At the centre of this site is an exposed phenylalanine on a target helix, a broad, greasy, aromatic surface just before a loop rich in glycine and proline. The target is the glycerol-3-phosphate ABC transporter ATP-binding protein from *Pseudomonas syringae* group genomosp. 2, a protein of the family that uses ATP to drive transport across membranes. The binder is a minibinder of 68 residues. All structures and outcomes here are computed by a structure prediction model; no assay has measured any of them.

Target sequence: MILNKGHVEQIGTPTDIYDQPASIFVASFIGTPPMNLLPVHCLDDNVLILADGQRLPIKLGIASNRTGKWLMGLRPETVVLGQTGVTATVESSENLGSHSLLYCQLAGTRCVVSLAERQHLMPGTQIRLAIHPAPLLFDIESGQRQLVSFSQTTK

Starting binder sequence: SKPRKLSKEEEEVLEFLKKQFESIFKHFNAPDGKKEIEKLFEKAKKDGDLEGLFPELLRLLVEYQKNQ

The phenylalanine is the target's Phe29. In the starting design, the binder's first and third helices meet around it: Val13 and Leu17 approach from helix 1, Leu50 and Phe54 from helix 3. Further along helix 1, Gln20, Phe21 and Ile24 lie against the target's Leu37, and Ser23 and His27 hydrogen-bond to the backbone of the loop at Ala107 and Gly108. Further along helix 3, Leu58 and Val62 reach the target's Ile140. Each variant below is compared with the template, the best design so far.

## Variant 1: F54I

The replacement F54I falls in the binder's helix 3, facing the target's Phe29. By the model, this variant is more likely to bind than the starting design, so Ile54 enters the template. Phe54 rests against the target's Ile24, Phe25 and Phe29, and Ile54 touches the same three residues. Nearby, the binder's Leu14 gains contact with Phe29, and the side chain of Glu51 gains a hydrogen bond to the backbone of Lys5. A plausible reading is that the smaller side chain stays hydrophobic while giving its neighbors more room.

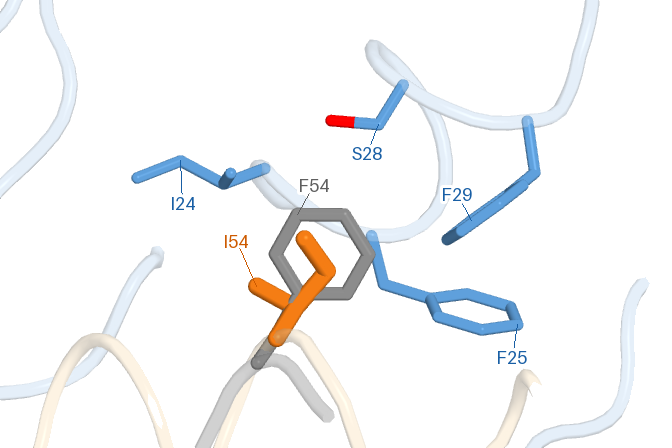
Close-up of F54I, with the old side chain in gray, the new one in orange and the target's Ile24, Phe25, Ser28 and Phe29 in blue. Only one of the repeated predictions is pictured each time, with dashes for its possible hydrogen bonds; a bond that most other predictions lack is treated as absent in the text.

## Variant 2: L17S

L17S changes a helix 1 residue that also faces Phe29. The replacement is predicted to be neutral, and the template keeps Leu17. The leucine lies against the target's Ser28 and Phe29; the serine only grazes them. Ile54 of the binder picks up a contact with Ser28, which may partly make up for the smaller side chain.

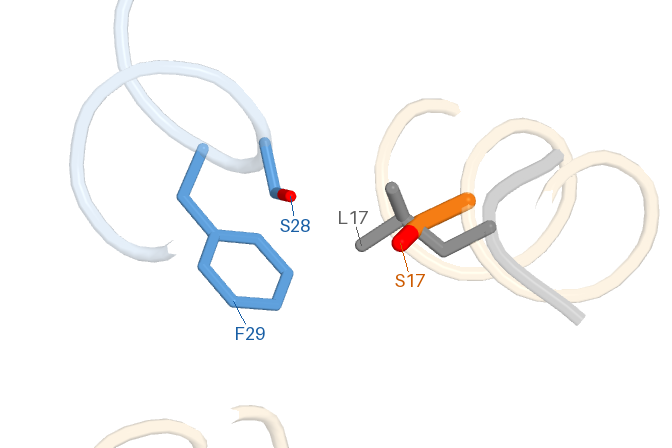
Close-up of L17S beside the target's Ser28 and Phe29.

## Variant 3: K19R

K19R swaps one positively charged side chain for another on helix 1. The model scores the variant about level with the template, which is unchanged. Lys19 sits near the target's Arg110, a residue of the same charge, and Arg19 does too. Since the replacement preserves the charge, it probably leaves this mild mismatch as it was.

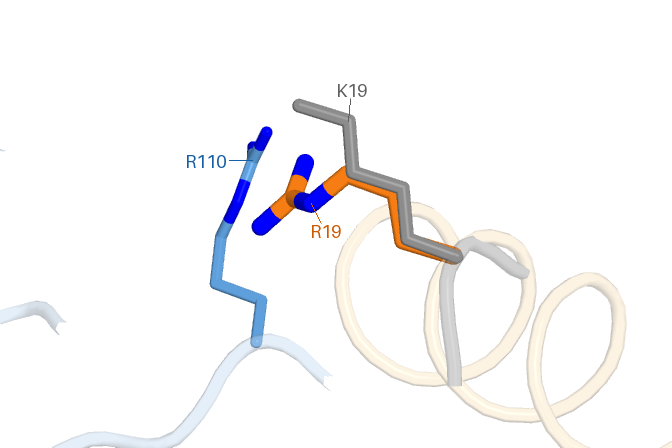
Close-up of K19R near the target's Arg110.

## Variant 4: I24F

I24F puts an aromatic ring on helix 1 where the binder meets the target's strands. The variant is inferior by the score, and Ile24 stays. In the template, Ile24 rests on the target's Leu71. Phe24 instead touches Pro39, Ala51 and Gly108, and the whole binder shifts. Leu14 and Leu17 lose their contacts with Phe29 in the process. The likely cause is size: the larger ring may not fit without moving the helix.

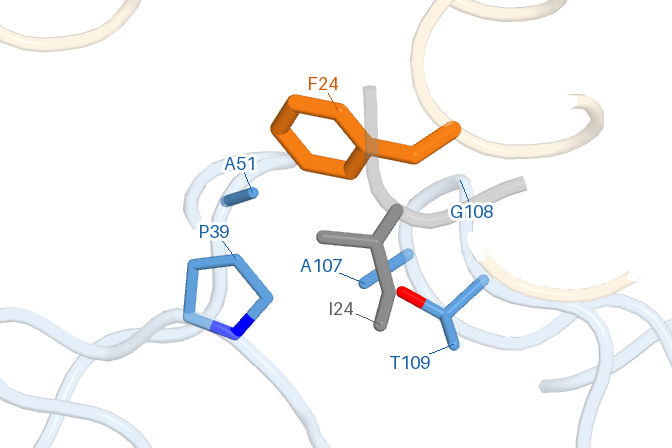
Close-up of I24F, the old binder laid onto the new pose, with the target's Pro39, Ala51, Ala107, Gly108 and Thr109.

## Variant 5: E51S

E51S shortens a side chain near the start of helix 3 and removes its negative charge. The modelled interaction is neither clearly stronger nor clearly weaker, and Glu51 remains in the template. The glutamate side chain hydrogen-bonds to the backbone of the target's Lys5, and the serine gives that up. The binder's own backbone at position 51 still hydrogen-bonds to Asn4, and Ser51 still touches Lys5. These surviving contacts may be why the loss costs so little.

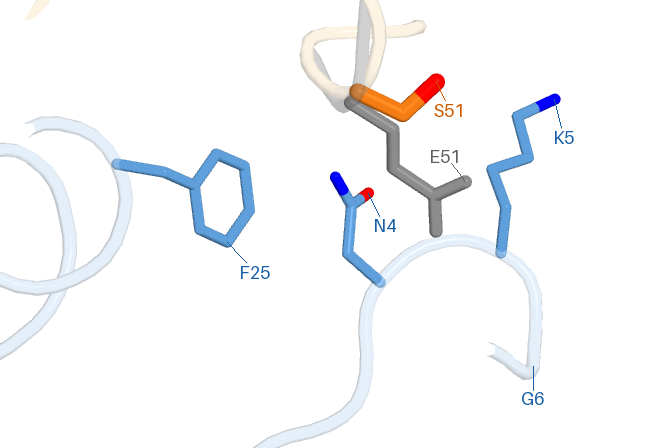
Close-up of E51S with the target's Asn4, Lys5, Gly6 and Phe25.

## Variant 6: L58S

L58S is a single replacement in the middle of helix 3. It is predicted to be strongly deleterious, and Leu58 stays. In the template, Leu58 lies against the target's Ile24. With serine there, the model no longer settles on a reliable placement for the binder, so there are no new contacts to read. Serine is small and polar, and it probably cannot replace the hydrophobic contact that leucine provides.

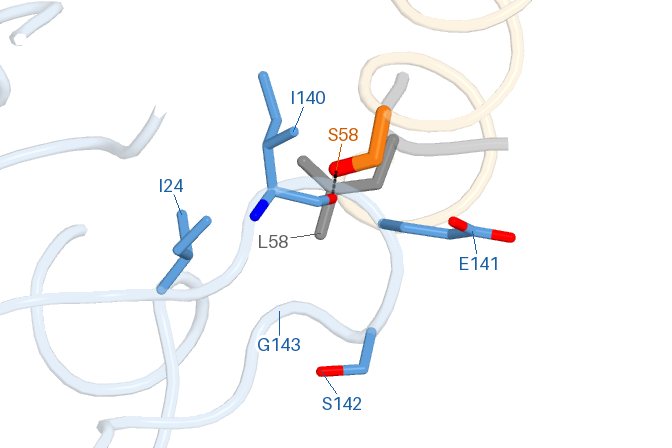
Close-up of L58S with the target's Ile24, Ile140, Glu141, Ser142 and Gly143.

## Variant 7: E12A

E12A removes a negative charge from helix 1. The score hardly moves, and the template is kept. Neither Glu12 nor Ala12 has a lasting contact with the target, which fits a neutral result. The small gains elsewhere, Gln20 touching Asn36 and Val62 touching Ile140, bring no clear benefit.

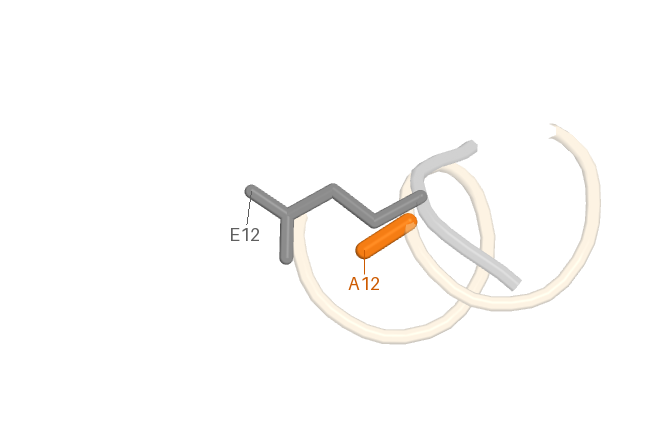
Close-up of E12A, where no target residue is near enough to be drawn.

## Variant 8: E51I, G52A, L58M and Q65E

Four replacements on helix 3 are made together: E51I, G52A, L58M and Q65E. The variant is far less likely to bind, by the model, and none of the four is carried forward. In the template, Glu51 hydrogen-bonds to the target near Lys5, Leu58 rests on Ile24, and Gly52 and Gln65 make only slight contact. The variant has no dependable pose, so the loss cannot be assigned to any one change. Isoleucine at 51 cannot form the glutamate's side-chain hydrogen bond, which may contribute.

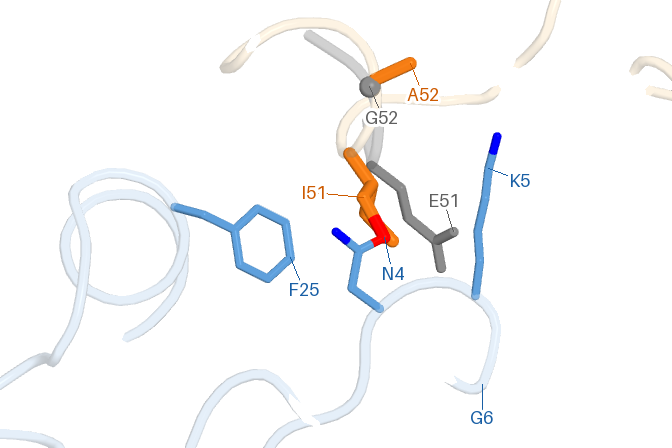
Close-up of E51I and G52A with the target's Asn4, Lys5, Gly6 and Phe25.

## Variant 9: F28M

F28M replaces an aromatic residue near the end of helix 1 with a flexible one. It is predicted to strengthen binding, and Met28 joins the template. The local contacts do not explain this: Phe28 touches the target's Pro39 and Lys69, while Met28 has no steady contact at all. Elsewhere, Ser23 gains a hydrogen bond to the backbone of Arg110 and Lys19 comes to rest against the same residue, but Leu14 and Leu17 lose contact with Phe29.

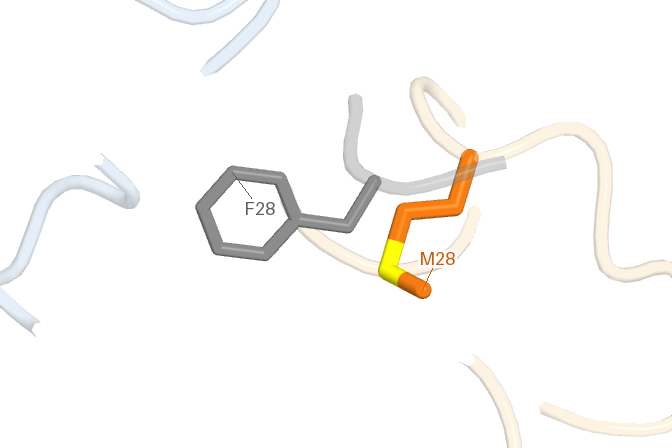
Close-up of F28M, the old binder laid onto the new pose, with no target residue near enough to be drawn.

## Variant 10: E9Q and P55K

This variant pairs E9Q, near the start of helix 1, with P55K on helix 3. It is superior by the score, and both replacements enter the template. Glu9 has no steady contact, whereas the side chain of Gln9 touches Phe29 and hydrogen-bonds to its backbone. Position 55 has no lasting contact before or after. The new hydrogen bond may help, but the two changes are not tested apart, so neither can be credited alone.

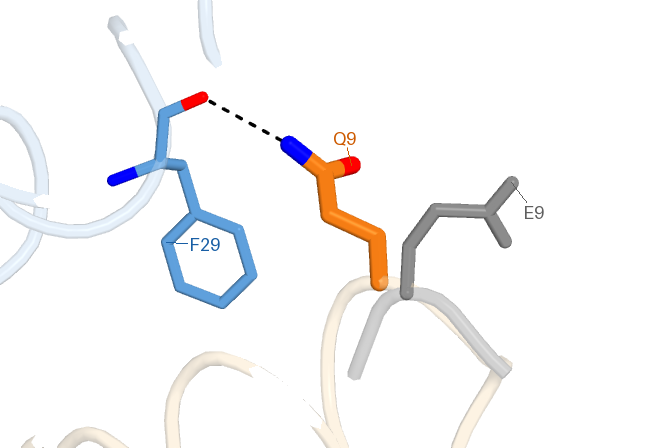
Close-up of E9Q beside the target's Phe29.

## Variant 11: L17N and V62R

L17N on helix 1 is combined with V62R on helix 3. Binding is predicted to weaken, and the template keeps Leu17 and Val62. Both new side chains find partners: Asn17 hydrogen-bonds to the backbone of Ser28, and Arg62 forms a salt bridge with the target's Glu141. Yet Gln9 loses its contact and its hydrogen bond at Phe29. That loss may outweigh the gains, though this pair alone cannot say which replacement is responsible.

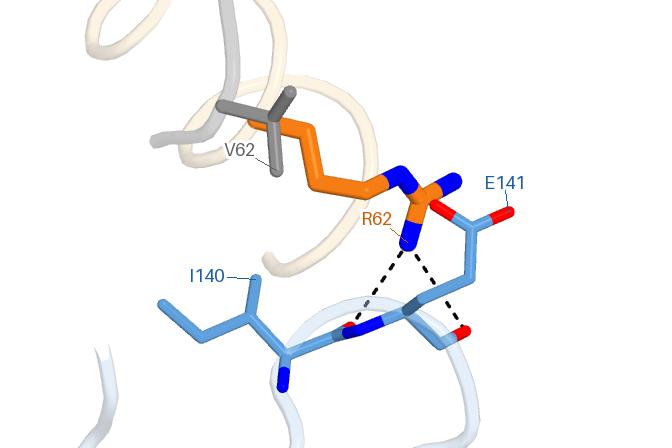
Close-up of V62R with the target's Ile140 and Glu141.

## Variant 12: H27Q, D49I, L61E and Q65D

H27Q, D49I, L61E and Q65D are made together. The modelled interaction becomes much weaker, and the template stands. Before the change, His27 touches Gly108, Asp49 forms a salt bridge with the target's Lys5, Leu61 lies against Leu71 and Ile140, and Gln65 rests on Lys69. Afterwards no trustworthy pose remains. Glutamate at 61 would bring charge to a hydrophobic patch, a likely but unproven part of the problem.

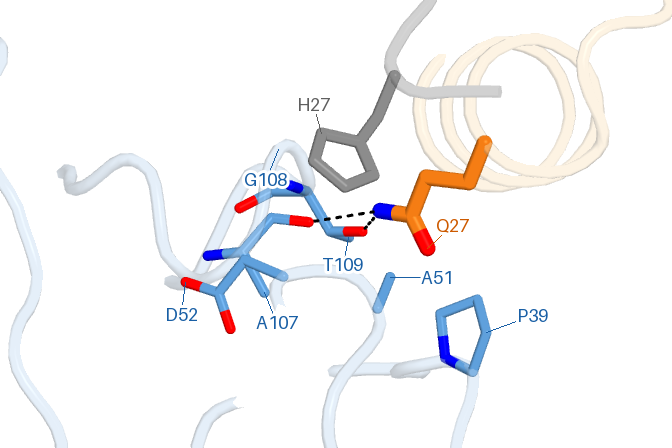
Close-up of H27Q with the target's Pro39, Ala51, Asp52, Ala107, Gly108 and Thr109.

## Variant 13: V62R

Here V62R is made by itself, on the same template as in variant 11. The replacement is predicted to be neutral, and Val62 stays for now. Arg62 keeps the contact with Ile140, adds one with Glu141, and hydrogen-bonds to the backbone of Ile140, while Phe21 loses its contact with Leu37. Since arginine alone costs nothing clear, the weakening in variant 11 probably comes from Asn17, or from the two together.

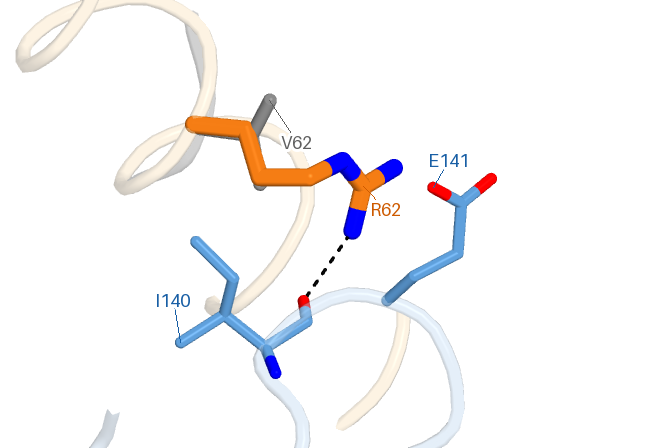
Close-up of V62R, made alone, with the target's Ile140 and Glu141.

## Variant 14: V13N, F16I, E51K and V62R

V13N and F16I on helix 1 join E51K and V62R on helix 3. By the model, this variant is more likely to bind, and all four replacements become part of the template. Asn13 hydrogen-bonds to Thr32 and to the backbone of Ser28 and Gly31. Ile16 gives up most of the contacts of Phe16 and keeps Pro34. Lys51 forms a salt bridge with the target's Glu9, where Glu51 had faced it with like charge. That reversal of charge may well help, but the variant does not separate the four effects.

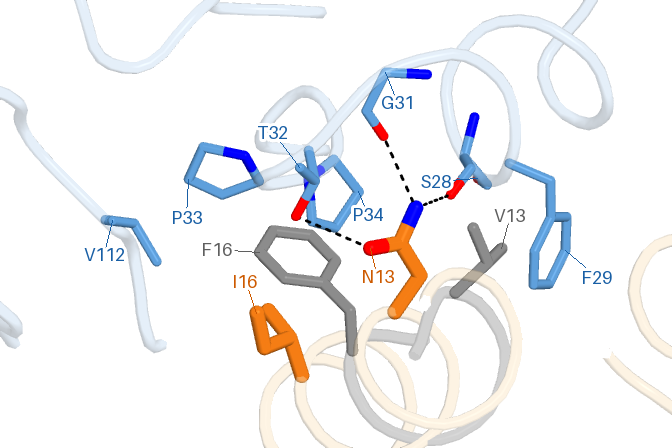
Close-up of V13N and F16I with the target's Ser28, Phe29, Gly31, Thr32, Pro33, Pro34 and Val112.

## Variant 15: Q20F

Q20F replaces a polar residue in the middle of helix 1 with an aromatic one. The variant is far inferior by the score, and Gln20 stays. Gln20 hydrogen-bonds to the target's Asn36 and to the backbone of Leu37 and Arg110. Phe20 can do none of this with its side chain, and the binder adopts a different pose, with the ring against Ile24, Leu71, Phe138, Ile140 and Gly143. Loss of the polar contacts is the probable cause.

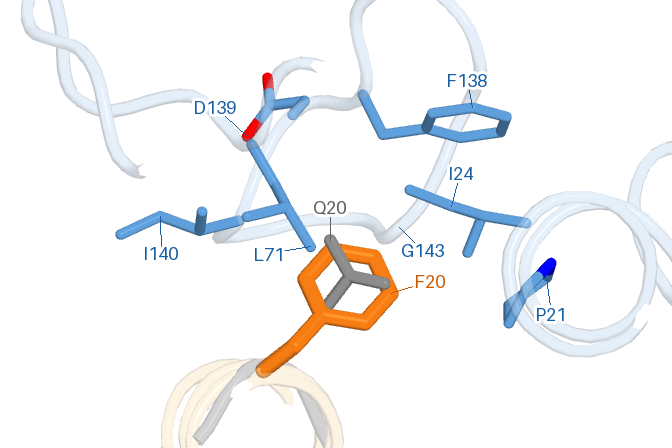
Close-up of Q20F, the old binder laid onto the new pose, with the target's Pro21, Ile24, Leu71, Phe138, Asp139, Ile140 and Gly143.

## Variant 16: L17F, S23T, L58Y and R62Q

L17F and S23T on helix 1 are combined with L58Y and R62Q on helix 3. Together they are predicted to be highly deleterious, and the template is unchanged. In it, Leu17 meets Phe29, Ser23 hydrogen-bonds to the backbone of Gly108 and Arg110, Leu58 touches Ile24 and Ile140, and Arg62 sits by Glu141. The variant's pose is too uncertain to interpret. Added bulk at 17 and 58 may be hard to fit, but no single replacement can be blamed.

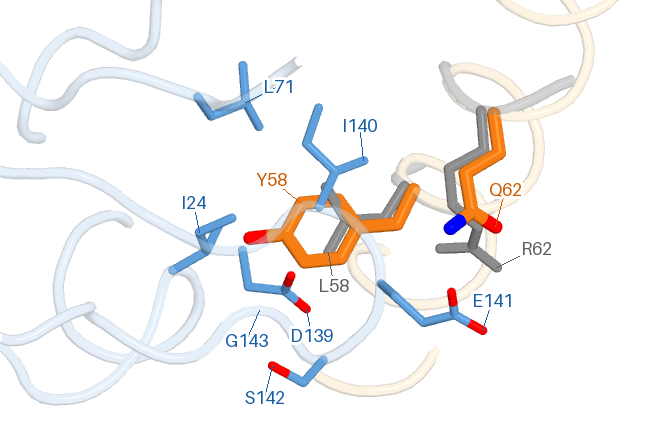
Close-up of L58Y and R62Q, the variant laid onto the earlier design's pose, with the target's Ile24, Leu71, Asp139, Ile140, Glu141, Ser142 and Gly143.

## Variant 17: I16F, H27Y, R62K and Q65M

This variant carries I16F, H27Y, R62K and Q65M. It is much less likely to bind, by the model, and none of the four is kept. The contacts hardly prepare us for so large a drop: Phe16 and Tyr27 touch more of the target than before, Lys62 forms a salt bridge with Glu141, and Met65 still reaches Lys69. Some hydrogen bonds do vanish, including those from His27 to the backbone of Ala51 and from Gln20 to Asn36. Their loss may contribute.

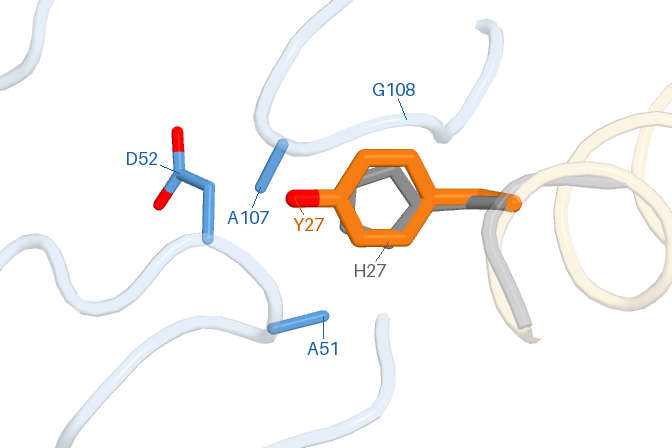
Close-up of H27Y with the target's Ala51, Asp52, Ala107 and Gly108.

## Variant 18: L17A, I24T, L50F and L61A

L17A, I24T, L50F and L61A all alter hydrophobic positions. Binding is predicted to weaken greatly, and the template holds. Leu17 and Leu50 rest on Phe29, Ile24 on Pro39 and Thr109, and Leu61 on Leu71 and Ile140. No reliable pose survives the four changes. Three of them shrink the side chain or make it more polar, so lost hydrophobic contact is a reasonable inference, though the share of each is unknown.

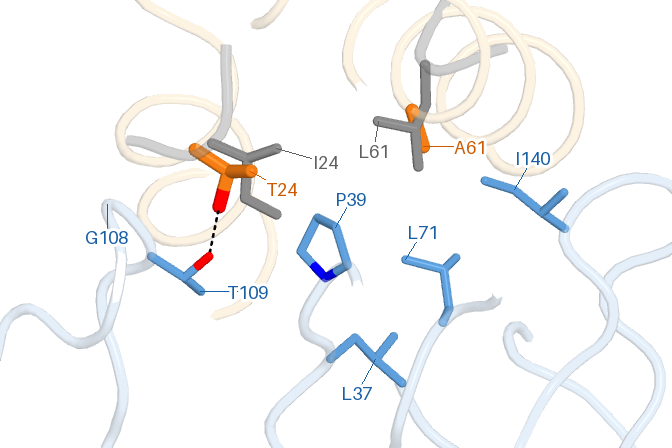
Close-up of I24T and L61A with the target's Leu37, Pro39, Leu71, Gly108, Thr109 and Ile140.

## Variant 19: K2Q

K2Q removes a positive charge from the loop before helix 1. The model sees no real difference, and Lys2 remains. Neither side chain has a steady contact with the target, which fits the outcome. Gln20 loses its hydrogen bond to Asn36, with no clear effect on the score.

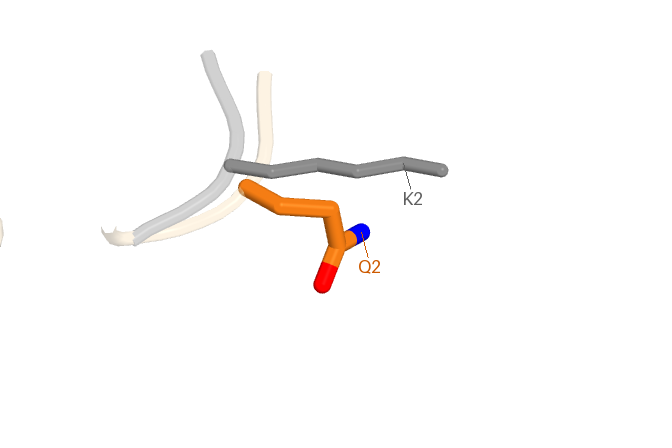
Close-up of K2Q, where no target residue is near enough to be drawn.

## The final design

The best design overall is the template set by variant 14. It differs from the start by E9Q, V13N, F16I, F28M, E51K, F54I, P55K and V62R, and the model ranks it far above the starting design, with a confident interface.

Final binder sequence: SKPRKLSKQEEENLEILKKQFESIFKHMNAPDGKKEIEKLFEKAKKDGDLKGLIKELLRLLREYQKNQ

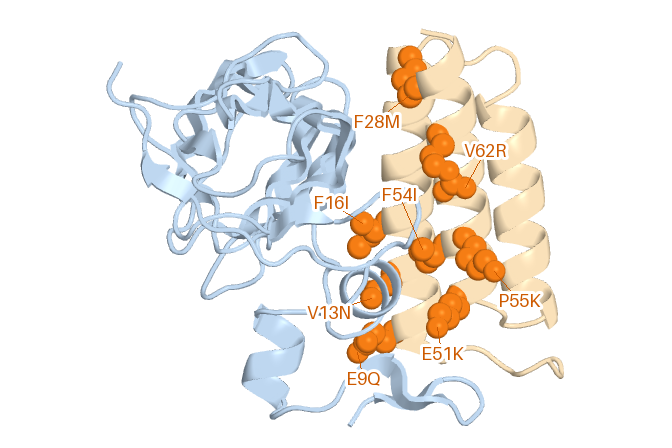
The whole final complex, with the target in pale blue, the binder in pale orange and the side chains that differ from the start as orange spheres.

## What this target wants from a binder

The predictions favor a hydrophobic core around the target's Phe29 and Ile24. Leucine at 58 has the clearest support, since serine alone is strongly unfavorable there and methionine and tyrosine appear only in failing groups. At 54, isoleucine is preferred to phenylalanine. Leucines at 50 and 61 are best kept, although they were changed only in groups. Position 17 is more forgiving: serine is neutral, but nothing tried there improves on leucine.

Along the target's strands, helix 1 needs a particular mix. Glutamine at 20 should stay, because it serves polar partners that phenylalanine cannot. Isoleucine suits 24, where phenylalanine is worse. Methionine at 28 is favored for reasons the contacts do not show. Ser23, His27 and Gln65 are safest unchanged, with the caution that they too were altered only in company.

At the edges, polarity and charge matter. Gln9, Asn13 and Lys51 all gain polar partners in variants that improve, and Lys51 complements the target's Glu9, but none was shown to help by itself. Arginine at 62 is neutral alone and acceptable beside Glu141. Asp49 is worth keeping for its salt bridge with Lys5. Positions 2 and 12, which lack steady contacts, tolerate change, as does 19 when the charge is kept.

Above all, the predictions warn against polar replacements in the hydrophobic core, large aromatic rings at 20 and 24, and several simultaneous changes to residues that already hold the interface together.